Student: What is the target?

Tutor: It is a bacterial DNA-binding protein of the MmcQ/YjbR family, and the binder is a nanobody.

Student: Where does the nanobody sit? These are the sequences.

Target: MDGGLTSYDFRKSLPHLALSFPDATEQPHFEITSFRVGKKIFATLNADHNRATLLLPLLQQDAIVSLNPEAFSPVPNKWGTHGWTHVDLKQVKKGLLTDALEVAYTAVAPKKPTSATKSSKPTKSKAGRKS

Starting nanobody: QVQLVESGGGSVQAGGSLRLSCAASGSISSILLVGWFRQAPGKEREGVAALSKSSGYKYYADSVKGRFTVSLDNAKNTVYLQMNSLKPEDTALYYCAAIQRVPGSGGQPRIEAYWGQGTQVTVSA

A model of the two together, with the target as the first chain:
Amino acid sequence: MDGGLTSYDFRKSLPHLALSFPDATEQPHFEITSFRVGKKIFATLNADHNRATLLLPLLQQDAIVSLNPEAFSPVPNKWGTHGWTHVDLKQVKKGLLTDALEVAYTAVAPKKPTSATKSSKPTKSKAGRKS
Amino acid sequence: QVQLVESGGGSVQAGGSLRLSCAASGSISSILLVGWFRQAPGKEREGVAALSKSSGYKYYADSVKGRFTVSLDNAKNTVYLQMNSLKPEDTALYYCAAIQRVPGSGGQPRIEAYWGQGTQVTVSA
């Protein structure tokens, strides 16, 4: 059964979904809002363009893009080869957006759960401020 | 983690049918997405059909819509791909794949993709 209406507004629901994850925060910056765990971005929203961007591990990016290429595409520069993925919010299917967002969040989530996310510095601090 | 085993591939003439099976075992309760992908020699791998476990929603590539049907048997933890009206262009190695939430080292959760070894489908003209 696939004849459903798609009047669902992902520009409104994506922030709700992203902020439902533990320790997730949002940081608006001009026309783009980033969603983060600590300093790491896992998703962005450009509401004016009905576009999100998700950081997906490469194998999962490949699978998800292959399933809904009308909505998901790697960012066309080297950021795409590192997992950054455009999402056309007018074309994306609800179940897949929800799944993809969880994939993105989990990929950057802290090693330990909950309030201990900012513990002692790891041996290797990552260059996590890529955008 | 999940283990995936495909079966049901083979050779068939154009217009024929095949049914692929993907049996999932292991820790299957945290699978998010499971489905079928294919790759012909010299071509990029493409998604064919998939199920979201959380929503029940089914996805199909435009090239197979109306001809292929993905389904899930929860009791057997098996995903099927019914392929009808097969064309020579459907010739490929078909893979089952799953995206799953797994426990990481030190209790850190991870999202992993698991792939079967593939089963060959050959459609002759």

Tutor: It covers a mostly helical surface, with nonpolar target residues such as I64, L67 and V103 alongside acidic D99 and E102 and basic K93. Numbering runs sequentially along each chain, without an antibody scheme. All structures and binding effects here are computed and would need experiments to confirm them.

Student: What does mutating the binder's E to Q at position 112 do?

Tutor: It is predicted to be harmless. Both versions of this CDR3 residue only graze the target's Q60, so the charge seems to matter little. The starting design stays.

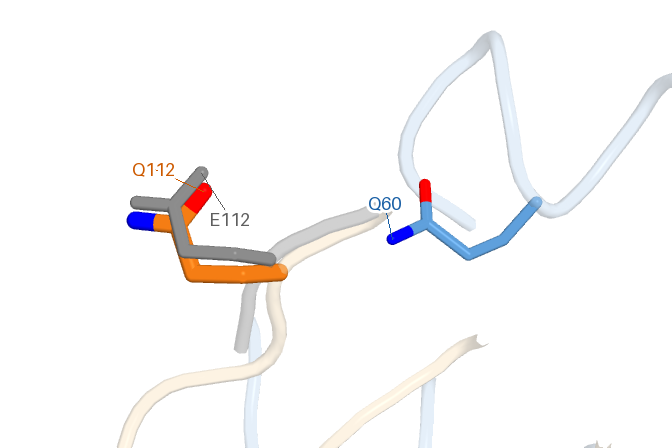
E to Q at position 112 near target Q60, with the old side chain gray, the new one orange and target residues blue. Dashes in these pictures mark polar contacts in a single prediction; some don't hold up in repeat predictions, and the text doesn't count them.

Student: What about Y to K at position 57, in CDR2?

Tutor: That is expected to reduce affinity, so it is dropped. The tyrosine rests against target K93, whereas the lysine candidate has no reliable placement. A positive charge beside K93 may be repelled.

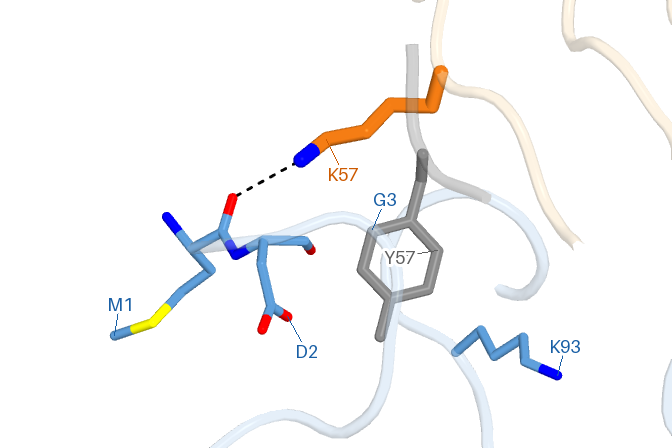
Y to K at position 57, with target M1, D2, G3 and K93.

Student: And A to L at position 113, in CDR3?

Tutor: It is predicted to boost binding greatly, making this the best design so far. Alanine touches target Q60, while leucine reaches L59, probably forming a better hydrophobic contact. The pose also shifts: binder Y57 meets target K94, and binder L33 leaves target L67.

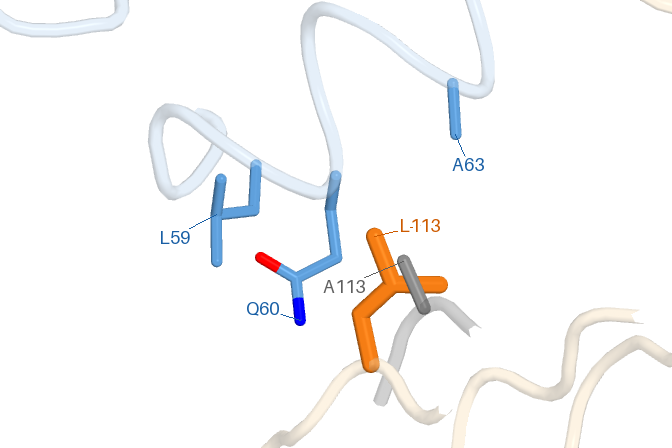
A to L at position 113, with target L59, Q60 and A63.

Student: What happens with L to P at position 113?

Tutor: Binding is predicted to diminish sharply, so leucine stays. It lies against target L59, but with proline no dependable pose emerges. Proline has less reach and restricts the backbone, and either could be responsible.

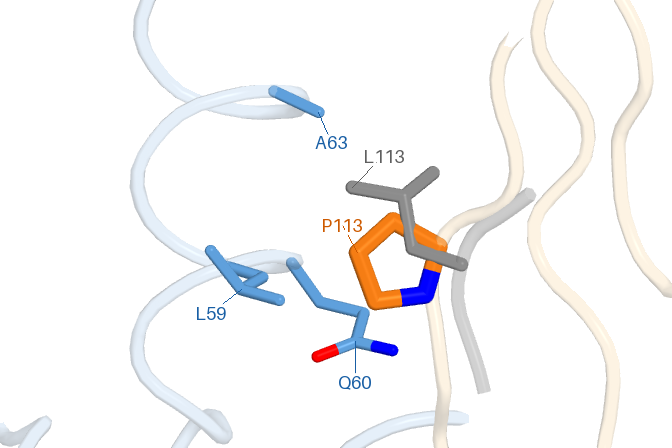
L to P at position 113, with target L59, Q60 and A63.

Student: How does K to I at position 58 fare?

Tutor: This CDR2 mutation is expected to enhance affinity and joins the best design so far. Neither residue holds a steady target contact. Elsewhere, binder I111 gains a backbone hydrogen bond to target Q60, while binder R45 loses its salt bridge to target D62 and Y57 leaves target K94. The contacts offer no clear explanation.

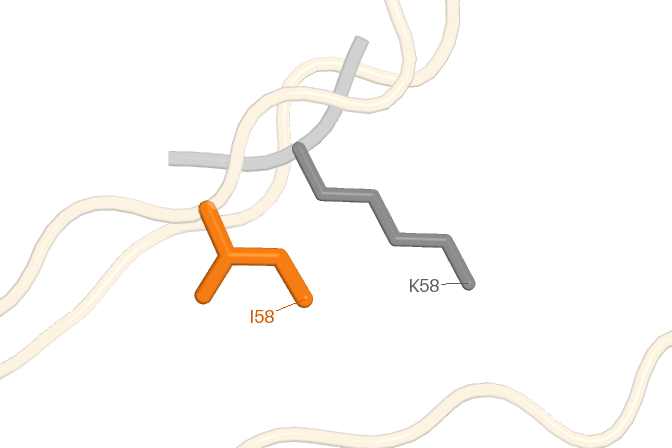
K to I at position 58, with no target residue close enough to draw.

Student: Suppose we combine S to R at position 52, K to V at 53, S to R at 54 and Q to G at 108?

Tutor: The set is predicted to be very harmful and is discarded. Beforehand, both CDR2 serines hydrogen-bond to target D99, K53 has no steady partner, and Q108 in CDR3 bonds to the backbone of target P110 and K111. Afterward, the pose is uncertain. Arginines may be too bulky here despite their complementary charge, but no single mutation can be blamed.

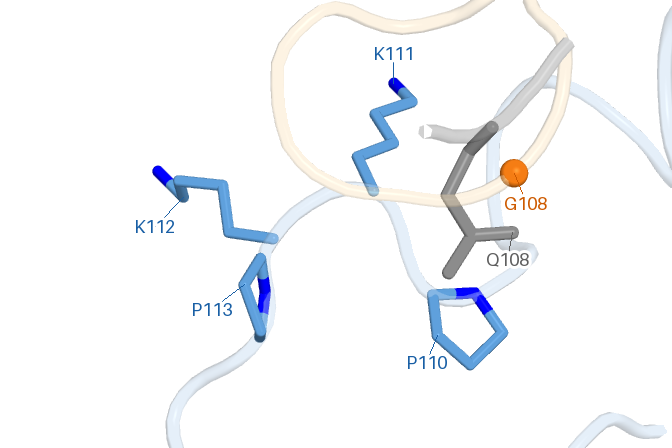
Q to G at position 108, with target P110, K111, K112 and P113.

Student: What about L to W at position 113?

Tutor: Affinity is expected to fall steeply, so leucine remains. Tryptophan trades target L59 for Q60 and A63, and binder I99 loses target I64. New contacts appear, including binder R45's salt bridge to target D62, but the large ring may disturb the nonpolar fit.

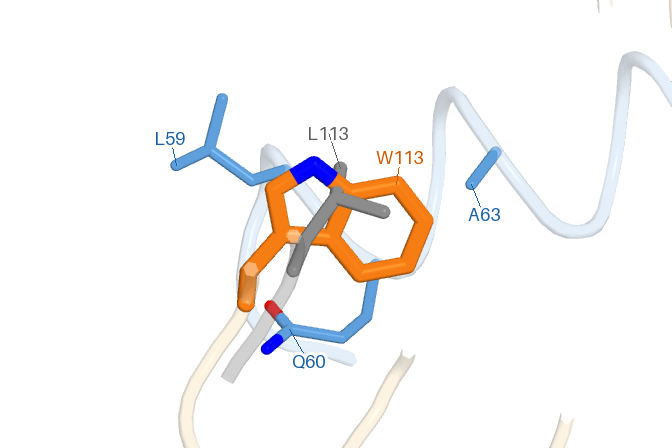
L to W at position 113, with target L59, Q60 and A63.

Student: And S to N at position 52, Y to N at 57, G to S at 106 and R to L at 110?

Tutor: Together they are predicted to diminish binding greatly, and none is kept. N52 still bonds to target D99, but position 57 now only skims G95, and CDR3 positions 106 and 110 lose faint contacts with target K112 and T106. The pose shifts, separating binder L32, S54 and Q108 from target E102, D99 and K111, respectively. That broad loss may explain the result.

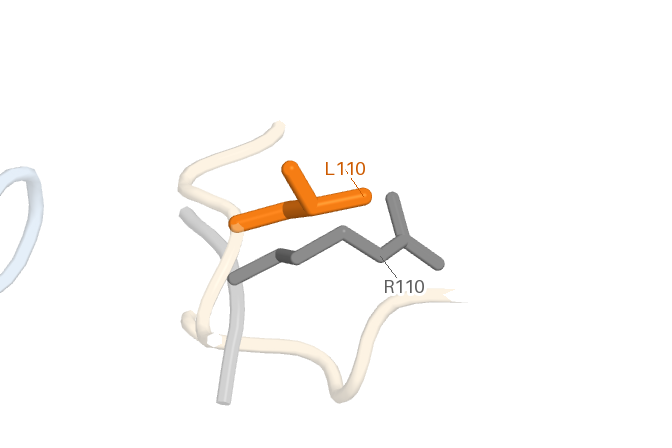
R to L at position 110, with no target residue near enough to show.

Student: What does Y to E at position 57 do?

Tutor: It is predicted to be helpful, giving a new best design so far. Tyrosine leans against target G95, whereas glutamate hydrogen-bonds to its backbone. The negative charge may also suit nearby K93 and K94, which would fit lysine's poor showing here.

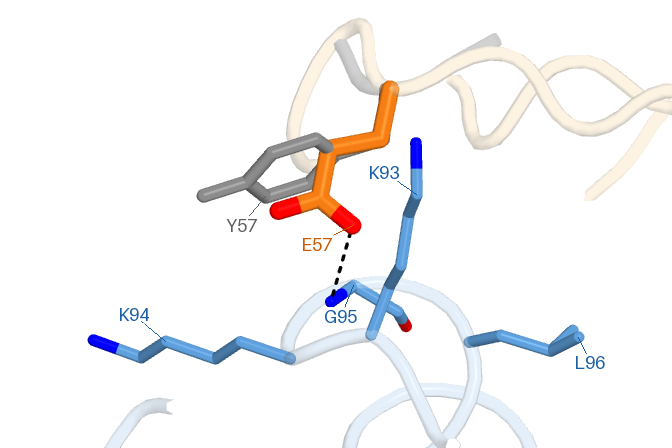
Y to E at position 57, with target K93, K94, G95 and L96.

Student: How about L to H at position 32, S to Q at 52, Y to N at 59 and R to I at 101?

Tutor: That candidate is expected to reduce affinity severely and is set aside. Before the mutations, binder L32 touches target E102, R101 forms a salt bridge with it, and S52 bonds to D99. Binder Y59 contacts target L67 and hydrogen-bonds to N68 and E70. With all of them replaced, no trustworthy pose remains, and their separate shares are unknown.

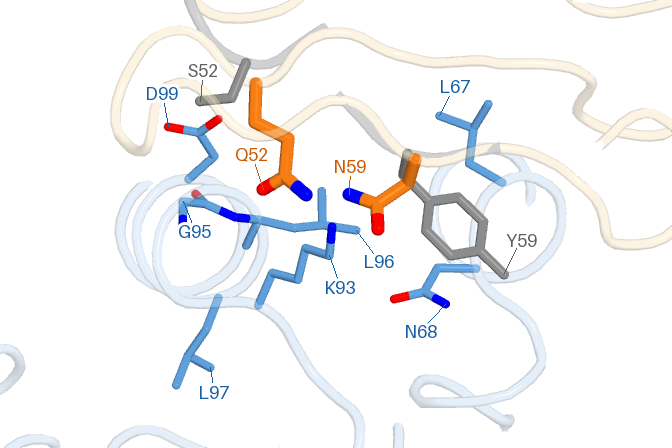
Y to N at position 59 and S to Q at 52, with target residues including L67, N68, L96 and D99.

Student: What about Q to D at position 108?

Tutor: Predicted binding is essentially unchanged, so it is not adopted. Glutamine lies along target K111 and K112; aspartate keeps K111 and bonds to the backbone of K112. The added charge brings no evident benefit.

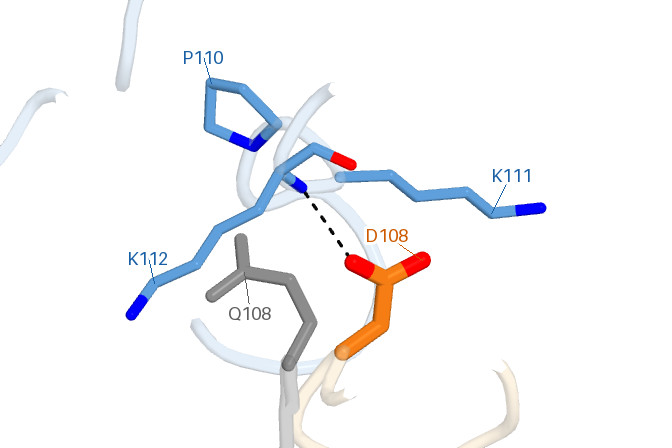
Q to D at position 108, with target P110, K111 and K112.

Student: And G to Y at position 106?

Tutor: Affinity is expected to hold steady, and glycine stays. It just brushes target K112, while tyrosine settles against K112 and P113. This lysine-rich tail may be too flexible to reward extra contact.

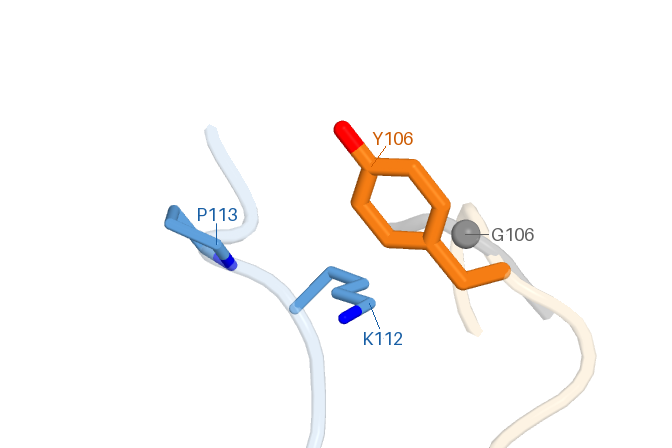
G to Y at position 106, with target K112 and P113.

Student: What does Q to G at position 108 do alone?

Tutor: It is predicted to be harmless, though it is not carried forward. Side-chain contact with target K111 and K112 gives way to a hydrogen bond between the glycine and K111 backbones. This suggests that the CDR2 mutations caused the trouble in the earlier set containing this glycine.

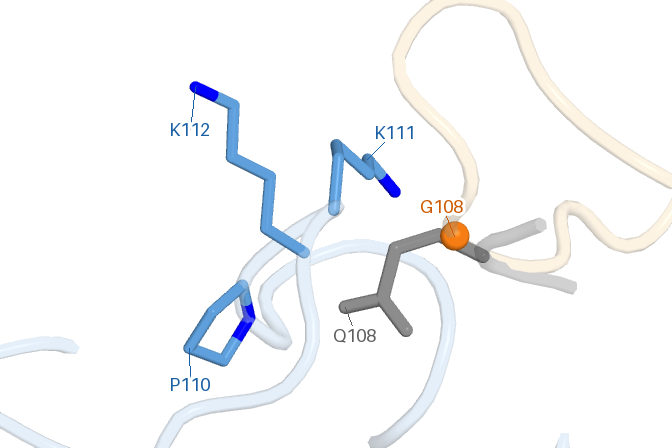
Q to G at position 108, with target P110, K111 and K112.

Student: How does L to F at position 113 compare?

Tutor: A large drop in affinity is expected, so leucine is retained. Phenylalanine keeps target L59 and adds A63, and binder I99 and I111 gain contact with target Q60. Those contacts do not explain the drop, although, as with tryptophan, a rigid ring may fit poorly.

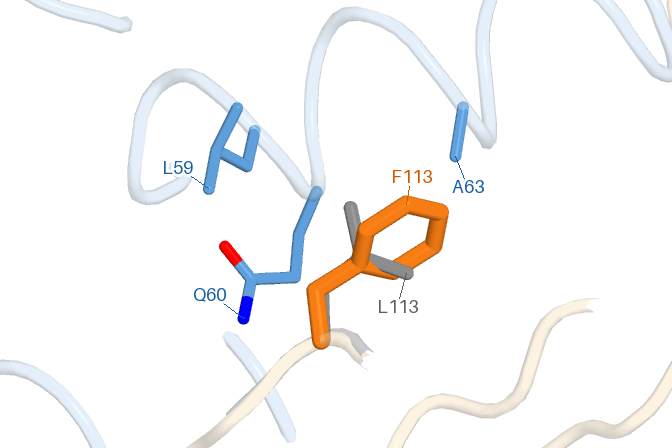
L to F at position 113, with target L59, Q60 and A63.

Student: What about E to N at position 112?

Tutor: It is predicted to be neutral, leaving the best design so far as it is. Like glutamate and glutamine, asparagine makes only glancing contact with target Q60.

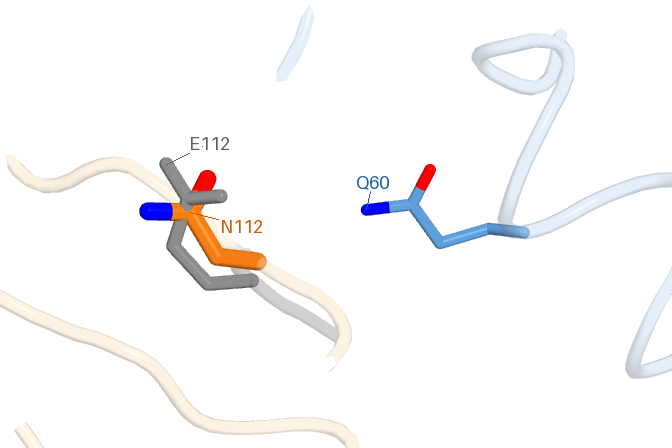
E to N at position 112, with target Q60.

Student: And L to I at position 33, Q to S at 100, G to Y at 106 and Q to D at 108?

Tutor: This combination is predicted to boost binding and becomes the best design so far. In CDR1, isoleucine keeps leucine's contact with target L96 and adds D99. Position 100 has no steady partner either way, position 106 swaps a faint touch on target K112 for one on K121, and D108 keeps K111 but loses K112. The mutations at 106 and 108 are each neutral alone, so the gain may come from 33, 100 or the combination.

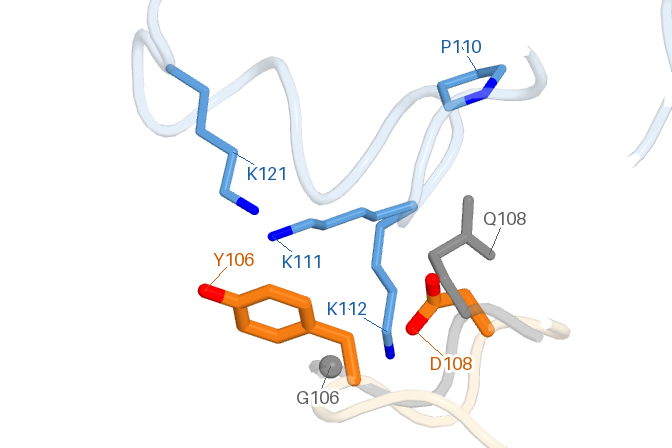
Q to D at position 108 and G to Y at 106, with target P110, K111, K112 and K121.

Student: What about S to N at position 30, E to Y at 57, Y to G at 106 and D to N at 108?

Tutor: These are predicted to be very harmful together and are not kept. Position 30 still has no steady contact, 106 loses its slight touch on target K121, and 108 stays against K111. Position 57 exchanges its bond to the G95 backbone for contact with K93. Binder I33 also loses target L96, and I111 loses E102. Undoing the helpful glutamate probably contributes, but it is not isolated here.

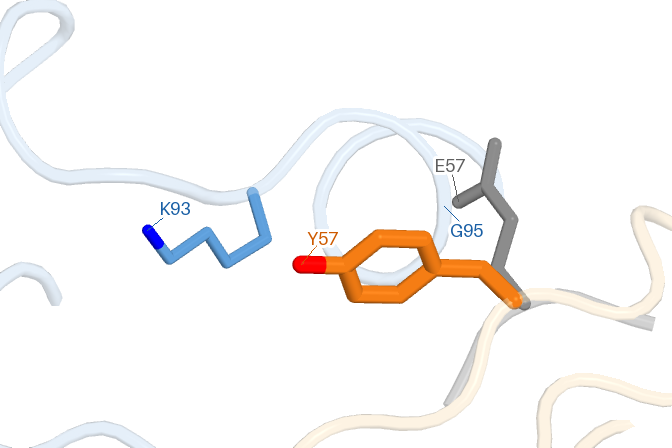
E to Y at position 57, with target K93 and G95.

Student: Which design is best overall?

Tutor: The one carrying I33, E57, I58, S100, Y106, D108 and L113. It has a confidently modelled interface and is predicted to bind far better than the start.

Final nanobody: QVQLVESGGGSVQAGGSLRLSCAASGSISSILIVGWFRQAPGKEREGVAALSKSSGEIYYADSVKGRFTVSLDNAKNTVYLQMNSLKPEDTALYYCAAISRVPGSYGDPRIELYWGQGTQVTVSA

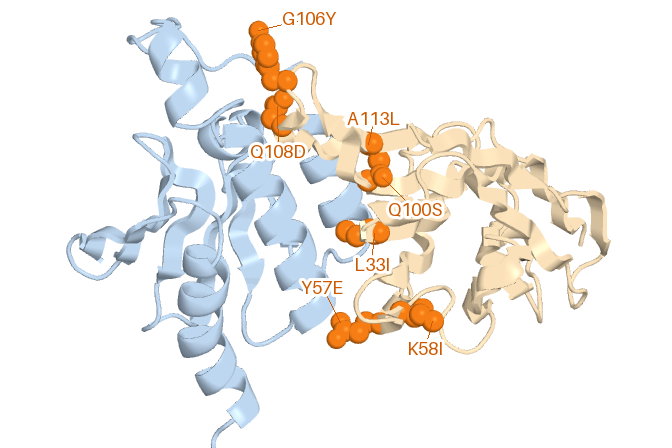
The final complex, with the target pale blue, the binder pale orange and side chains that differ from the start as orange spheres.

Student: What does this target want from a binder?

Tutor: The predictions favor hydrophobic side chains against its helices, especially leucine at binder position 113, beside target L59 and A63. Binder I33, F37, A50, Y59, I99 and I111 cover target I64, L67, L96 and V103, though their individual contributions are untested.

Around them, the favored design has small hydrogen-bonding serines at 52 and 54 for target D99, arginine at 101 for E102, and glutamate at 57 for the G95 backbone. Isoleucine is preferred to lysine at 58, while 106, 108 and 112 tolerate the substitutions tried alone. The predictions argue against proline or aromatic rings at 113, lysine at 57, and replacing several of the residues that grip D99 and E102 at once.